Fitting a nanobody to a four-helix bundle, round by round

The target is a four-helix bundle protein from Flavobacteriales, possibly one domain of a longer chain. The binder is a nanobody of 120 residues. Every structure and every verdict here comes from computation; nobody has measured binding, so "better" and "worse" mean predicted to be so.

Target sequence: MPSIKFLKKEINNSIGEIIEDVYTWQLSNPNSDLKKSDLIIDKAISVFDDLILKIHKNRKEGKNNGFKIIKEDLNSAIVELNNSLSKLS

Starting nanobody: QVQLQESGGGLVQAGGSLRLSCAASGSSISDYSLGWYRQAPGKQRELVAHSGSDGKTLYADSVKGRFTISRDNAKNTVYLQMNSLKPEDTAVYYCNAWSLFQTGPAGVYWGQGTQVTVSS

In the starting model, the nanobody lies across the target's helices and reaches one loop. Its third binding loop, CDR3, supplies much of the contact: L100 sits among target residues I15, I19 and F48, W98 covers I19 and Y23, Q102 rests on K8, A106 meets F48 and D49, and V108 touches I45. From CDR2, H50 hydrogen-bonds to target E20 and L58 rests on L27. The framework joins in too, with Y37 hydrogen-bonded to target Q26, L47 against Y23, Q26 and L27, and Q44 and E46 near the loop at P30 to D33. So the site is an oily groove edged with charge. Each round tries one or more mutations on the working design, the best so far.

Round 1 pairs two CDR3 mutations, Q102H and A106W. Q102 lies on target K8, while A106 packs against F48 and uses its backbone to hydrogen-bond D49. The pair is predicted to weaken affinity for the target, so the working design stays as it is. Neither new side chain is placed with confidence. One possible reason is size: tryptophan is far bulkier than alanine. The two changes can't be separated, though.

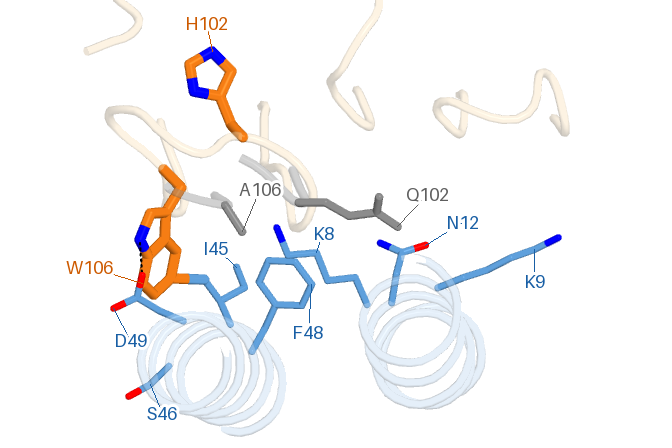
Q102H and A106W near target residues K8, F48 and D49, with the old side chains in gray, the new ones in orange and the target's residues in blue. These views use one predicted model apiece and draw its polar contacts as dashes; only those that persist from model to model count as bonds in the text.

Round 2 makes a single mutation, L100E, in the middle of CDR3. L100 nestles among the target's I15, I19 and F48. When L100E is modeled, the complex is destabilized, and the leucine is kept. The model gives no trustworthy placement for the glutamate, but a likely problem is the cost of putting a negative charge among oily side chains.

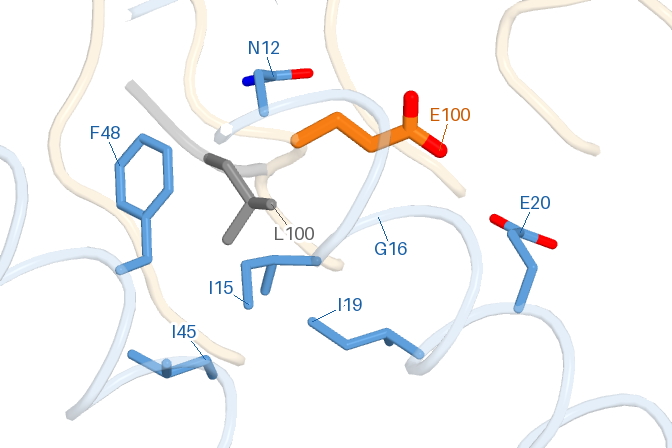
L100E laid onto the earlier design's pose, near target residues I15, I19 and F48.

Round 3 combines H50S in CDR2 with L100F in CDR3. H50 hydrogen-bonds to target E20 and packs on Y23; L100 fills the same oily patch as before. Taken together, the two may well bind the target less tightly than the working design, by prediction, and they are dropped. The new contacts are too uncertain to read. Serine is much smaller than histidine and may give up contact with Y23, but the share owed to each mutation is unknown.

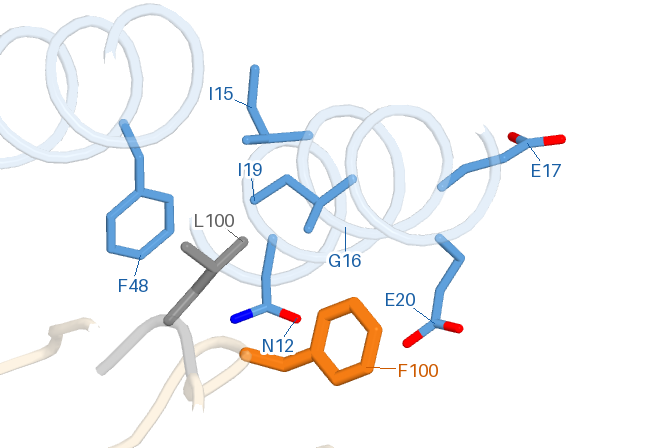
L100F laid onto the earlier design's pose, near target residues I15, I19 and F48.

Round 4 tries N96L, at the start of CDR3. N96 makes only light contact with the target's Y23. In the predictions, the N96L variant performs worse than the working design, so asparagine remains. No reliable picture of the leucine emerges. It may matter that leucine gives up asparagine's polar group and can't hydrogen-bond through its side chain.

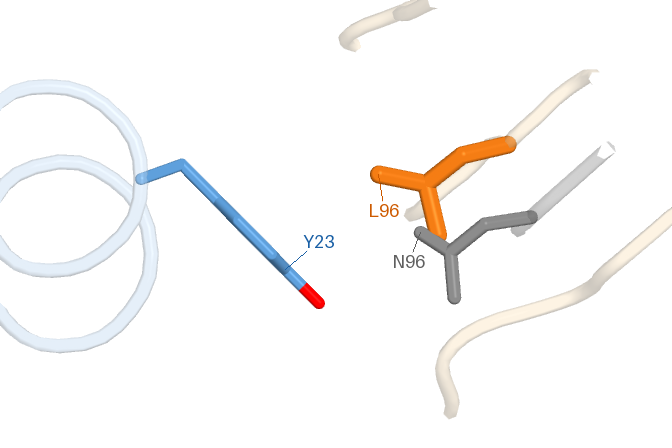
N96L beside target residue Y23.

Round 5 returns to position 106 with A106S alone. The alanine packs on target F48, and its backbone hydrogen-bonds to D49. This mutation is predicted to improve affinity for the target, and it joins the working design. S106 keeps the backbone hydrogen bond and adds another to D49. A small polar side chain beside an acidic residue is a plausible source of the gain.

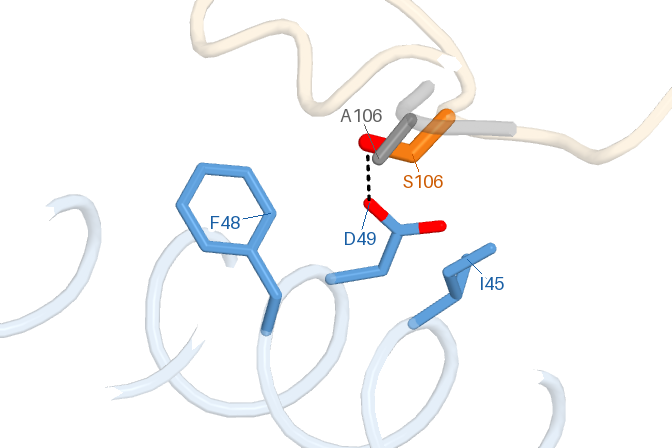
A106S near target residues F48 and D49.

Round 6 changes CDR2 twice, with S53T and L58G. S53 has no lasting contact with the target, and L58 packs on L27. When the pair is modeled, the complex is stabilized, and both mutations are carried forward. T53 still finds no steady partner, and G58 only grazes L27. Elsewhere, the binder's S33 now hydrogen-bonds to target E20, N96 hydrogen-bonds to Y23, and W98 reaches G16. Losing the leucine may let the nanobody settle differently, though the pairing leaves that open.

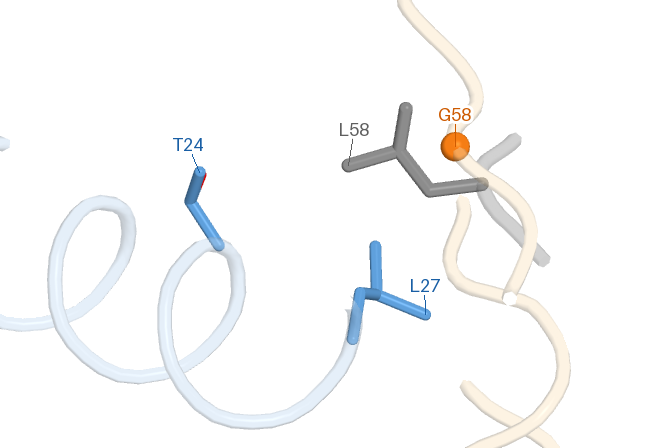
L58G near target residues T24 and L27.

Round 7 joins S33D in CDR1 to F101W in CDR3. S33 hydrogen-bonds to target E20, and F101 lightly brushes F48 and D49. This variant may well bind the target less tightly than the working design, the predictions suggest, so neither change is kept. D33 loses the contact with E20, as might be expected when one negative charge faces another. H50 loses its hydrogen bond to E20 as well, while W101 touches the target no more than phenylalanine did.

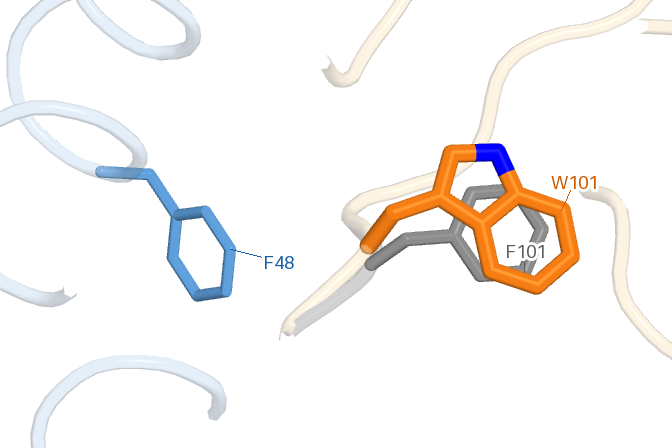
F101W near target residue F48.

Round 8 makes one mutation, N96Y. In the working design, N96 now hydrogen-bonds to the target's Y23. The N96Y variant is predicted to perform better than the working design and replaces it. Y96 trades that hydrogen bond for packing against Y23. The binder's W98 also gains a hydrogen bond to E20, and R45 comes to rest on L34. Two aromatic rings in contact could well be worth more here than the single polar contact.

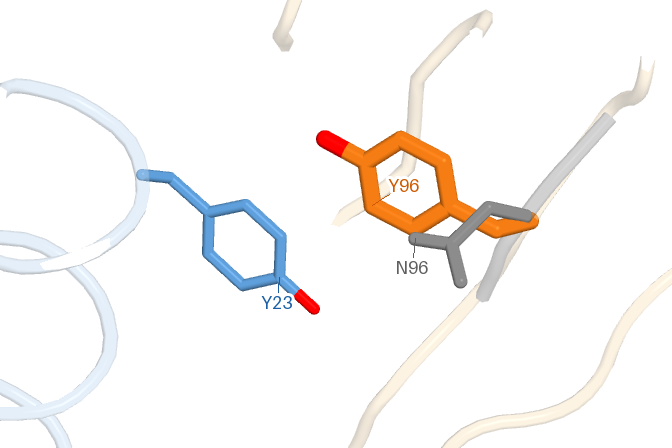
N96Y beside target residue Y23.

Round 9 pairs G52R in CDR2 with G107P in CDR3. G52 lies close to target E20 with little contact, and G107 does the same beside I45. Together they are predicted to weaken affinity for the target, and the working design is unchanged. That comes despite a new salt bridge from R52 to E17 and firmer packing of P107 on I45. Meanwhile, W98 loses its hydrogen bond to E20, L100 its backbone hydrogen bond to N12, and Q102 its packing on K8. Proline's rigidity may have disturbed CDR3, but the pairing hides which change is to blame.

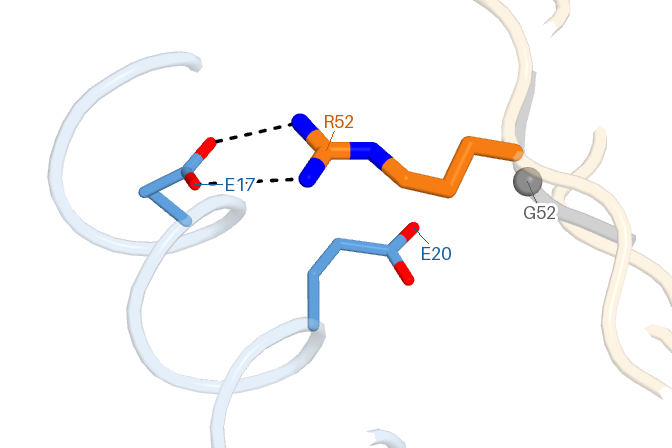
G52R near target residues E17 and E20.

Round 10 introduces two asparagines in CDR3, F101N and S106N. F101 barely meets target F48, while S106 hydrogen-bonds to D49. When both are modeled, the complex is stabilized, and the pair enters the working design. N106 still hydrogen-bonds to D49, and N101 still has only a light touch on F48. The contacts hardly change, so they don't explain the gain.

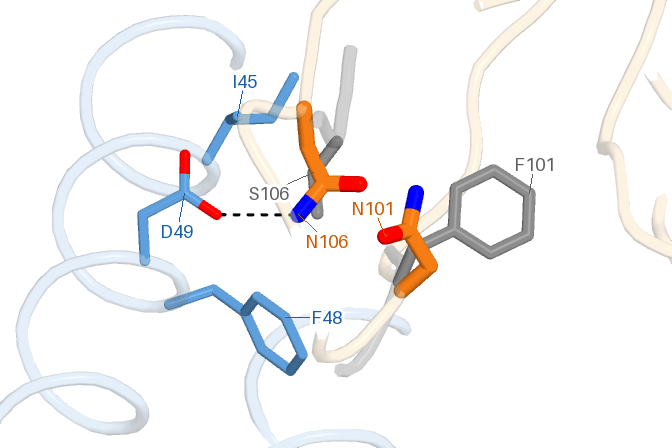
F101N and S106N near target residues F48 and D49.

Round 11 tests Y59L, at the edge of CDR2. Y59 makes only slight contact with the target's L27. By prediction, the Y59L variant may well bind the target about as tightly as the working design, which is left unchanged. L59 touches L27 just as lightly, so the swap probably alters little that matters.

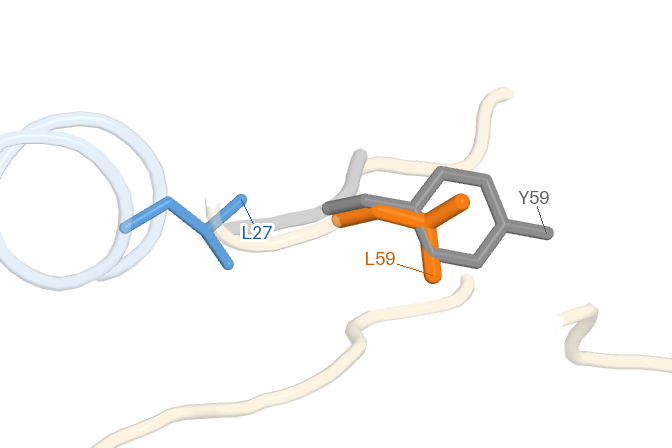
Y59L near target residue L27.

Round 12 puts leucine at position 96 once more, this time as Y96L. Y96 packs on the target's Y23. In the predictions, the variant performs far worse than the working design, and tyrosine stays. L96 still packs on Y23, but H50 no longer packs on E20, and Q44 loses a hydrogen bond to the backbone of target S32. Leucine has no aromatic ring to offer Y23, which may be part of the cost.

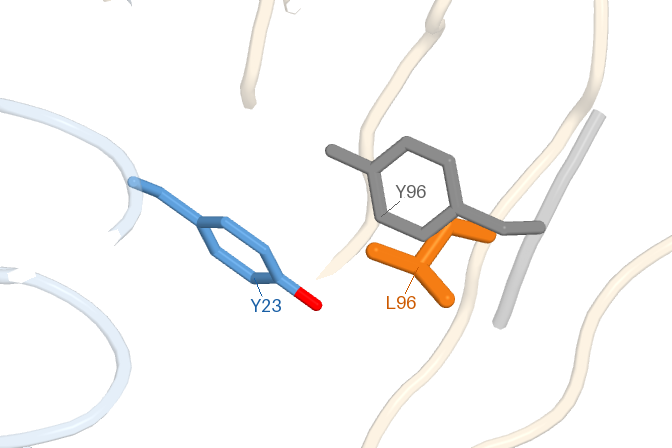
Y96L beside target residue Y23.

Round 13 brings three mutations, G52E in CDR2 with S99R and Q102V in CDR3. G52 only skims target E20, S99 has no steady contact, and Q102 hydrogen-bonds to K8 while packing on K8 and I52. The trio is predicted to improve affinity for the target and becomes part of the working design. V102 keeps the packing but not the hydrogen bond, R99 finds no steady partner, and E52 packs on E20 despite their like charges. Valine's oily side chain suits I52, but the contacts don't show which mutation helps.

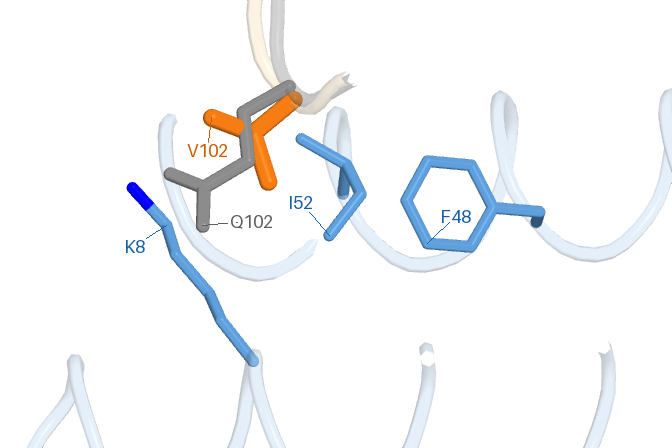
Q102V near target residues K8, F48 and I52.

Round 14 pairs Y59W with G107N. Y59 touches L27 lightly, and G107 has a similarly faint contact with I45. When the two are modeled, the complex is strongly destabilized, and both are discarded. W59 makes no more of L27 than tyrosine did, and N107 has no steady contact. The larger losses lie elsewhere: S33 lets go of E20, and Y37 no longer packs on Q26 and L34. Extra bulk at 59 may push the nanobody out of place, though N107 could equally be responsible.

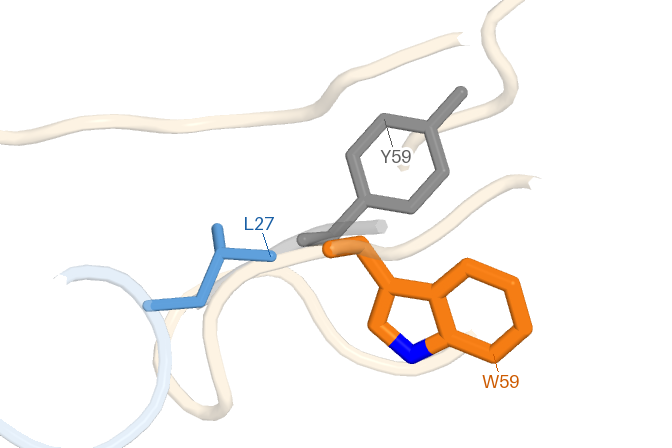
Y59W near target residue L27.

Round 15 combines S33R in CDR1 with V108I in CDR3. S33 hydrogen-bonds to target E20, and V108 sits lightly against Y23, I41 and I45. This variant may well bind the target far less tightly than the working design, according to the predictions, and is set aside. Neither new residue can be placed with confidence. Arginine's opposite charge might have been expected to suit E20, so its much greater size may be the difficulty, but the isoleucine can't be ruled out.

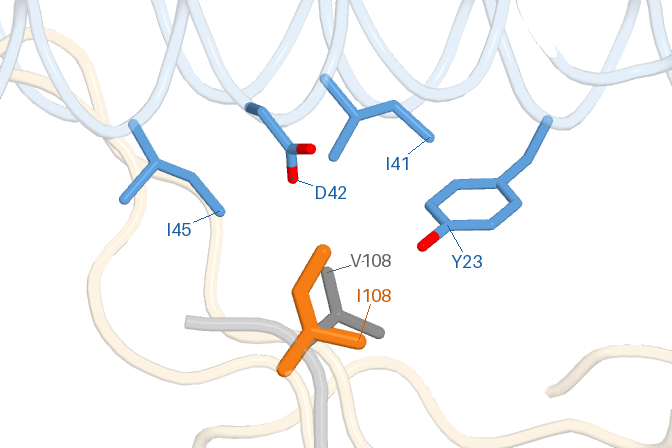
V108I laid onto the earlier design's pose, near target residues Y23, I41 and I45.

Round 16 changes two CDR3 neighbors, L100Q and N101W. L100 packs on target I15, I19, I45 and F48 and hydrogen-bonds to N12 through its backbone; N101 barely reaches F48. The variant is predicted to perform far worse than the working design, which keeps both residues. The new contacts can't be read reliably. Polar glutamine is a poor match for that oily patch, which may account for some of the loss.

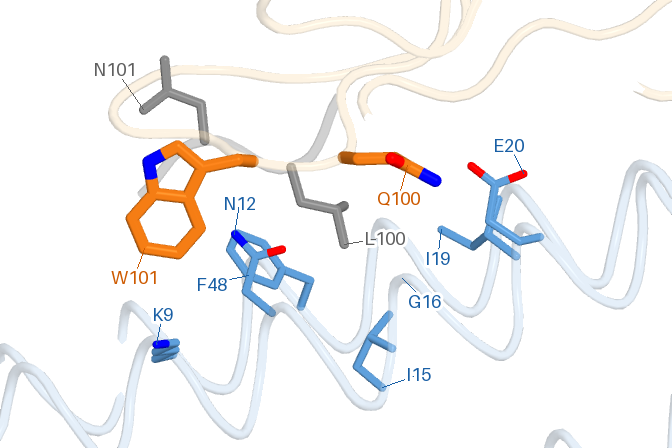
L100Q and N101W laid onto the earlier design's pose, near target residues I15, I19 and F48.

Round 17 tries V102Y. V102 packs on the target's K8 and I52. The mutation is predicted to leave affinity for the target about as it was, so valine stays. That is striking, because Y102 gains hydrogen bonds to N12 and to the backbone of K8, and also packs on N12 and F48. Perhaps the new contacts are offset by costs the contacts don't reveal.

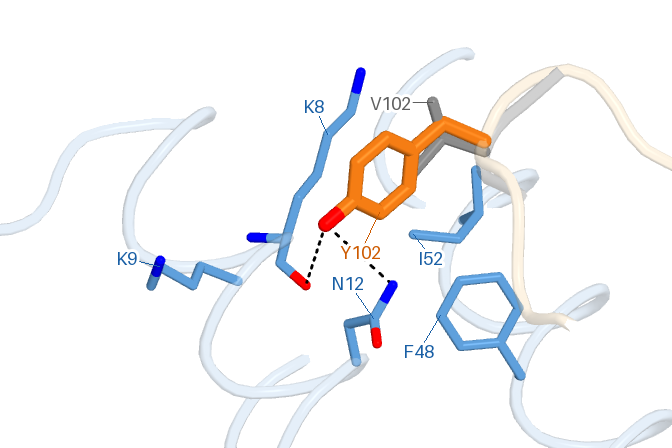
V102Y near target residues K8, N12, F48 and I52.

The overall best is therefore the design from round 13, predicted to be far better than the start. It carries G52E, S53T, L58G, N96Y, S99R, F101N, Q102V and A106N.

Final nanobody: QVQLQESGGGLVQAGGSLRLSCAASGSSISDYSLGWYRQAPGKQRELVAHSETDGKTGYADSVKGRFTISRDNAKNTVYLQMNSLKPEDTAVYYCYAWRLNVTGPNGVYWGQGTQVTVSS

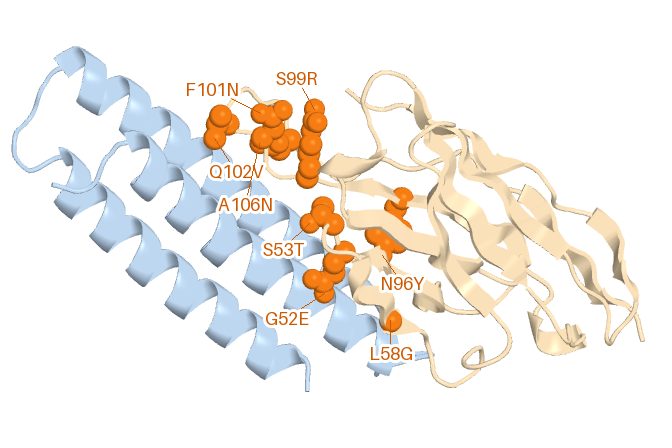
The whole final complex, with the target in pale blue, the binder in pale orange and the side chains that differ from the start as orange spheres.

What does this target want from a binder? The predictions favor an oily residue at the center of CDR3: L100, set among I15, I19, I45 and F48. Glutamate alone did worse there, while phenylalanine and glutamine failed only in company. Position 96 gives the clearest lesson, since tyrosine against Y23 beat asparagine, and leucine lost both times it was tried. W98 beside it, never mutated, covers I19, E20 and Y23.

Around that core, small polar groups suit the acidic residues. At 106, serine alone improved on alanine by meeting D49, and asparagine did well alongside F101N. S33 and H50 both hydrogen-bond to E20; every replacement tried there fared worse, though always with a second mutation. Position 102 is more forgiving, with valine and tyrosine about equal over K8 and I52. In the framework, Y37 and L47 hold Q26 and its neighbors, R45 forms a salt bridge with D38, and Q44 covers the loop at N31 to D33.

The predictions advise against charge in the oily center and, more tentatively, against bulk at the edges: tryptophan at 59, 101 or 106 appeared only in losing combinations. G107 is also best left alone, since both replacements came in losing pairs. Nor does an added contact guarantee a gain: R52 made a salt bridge in a losing pair, while E52, close to a like charge, was part of a winning trio.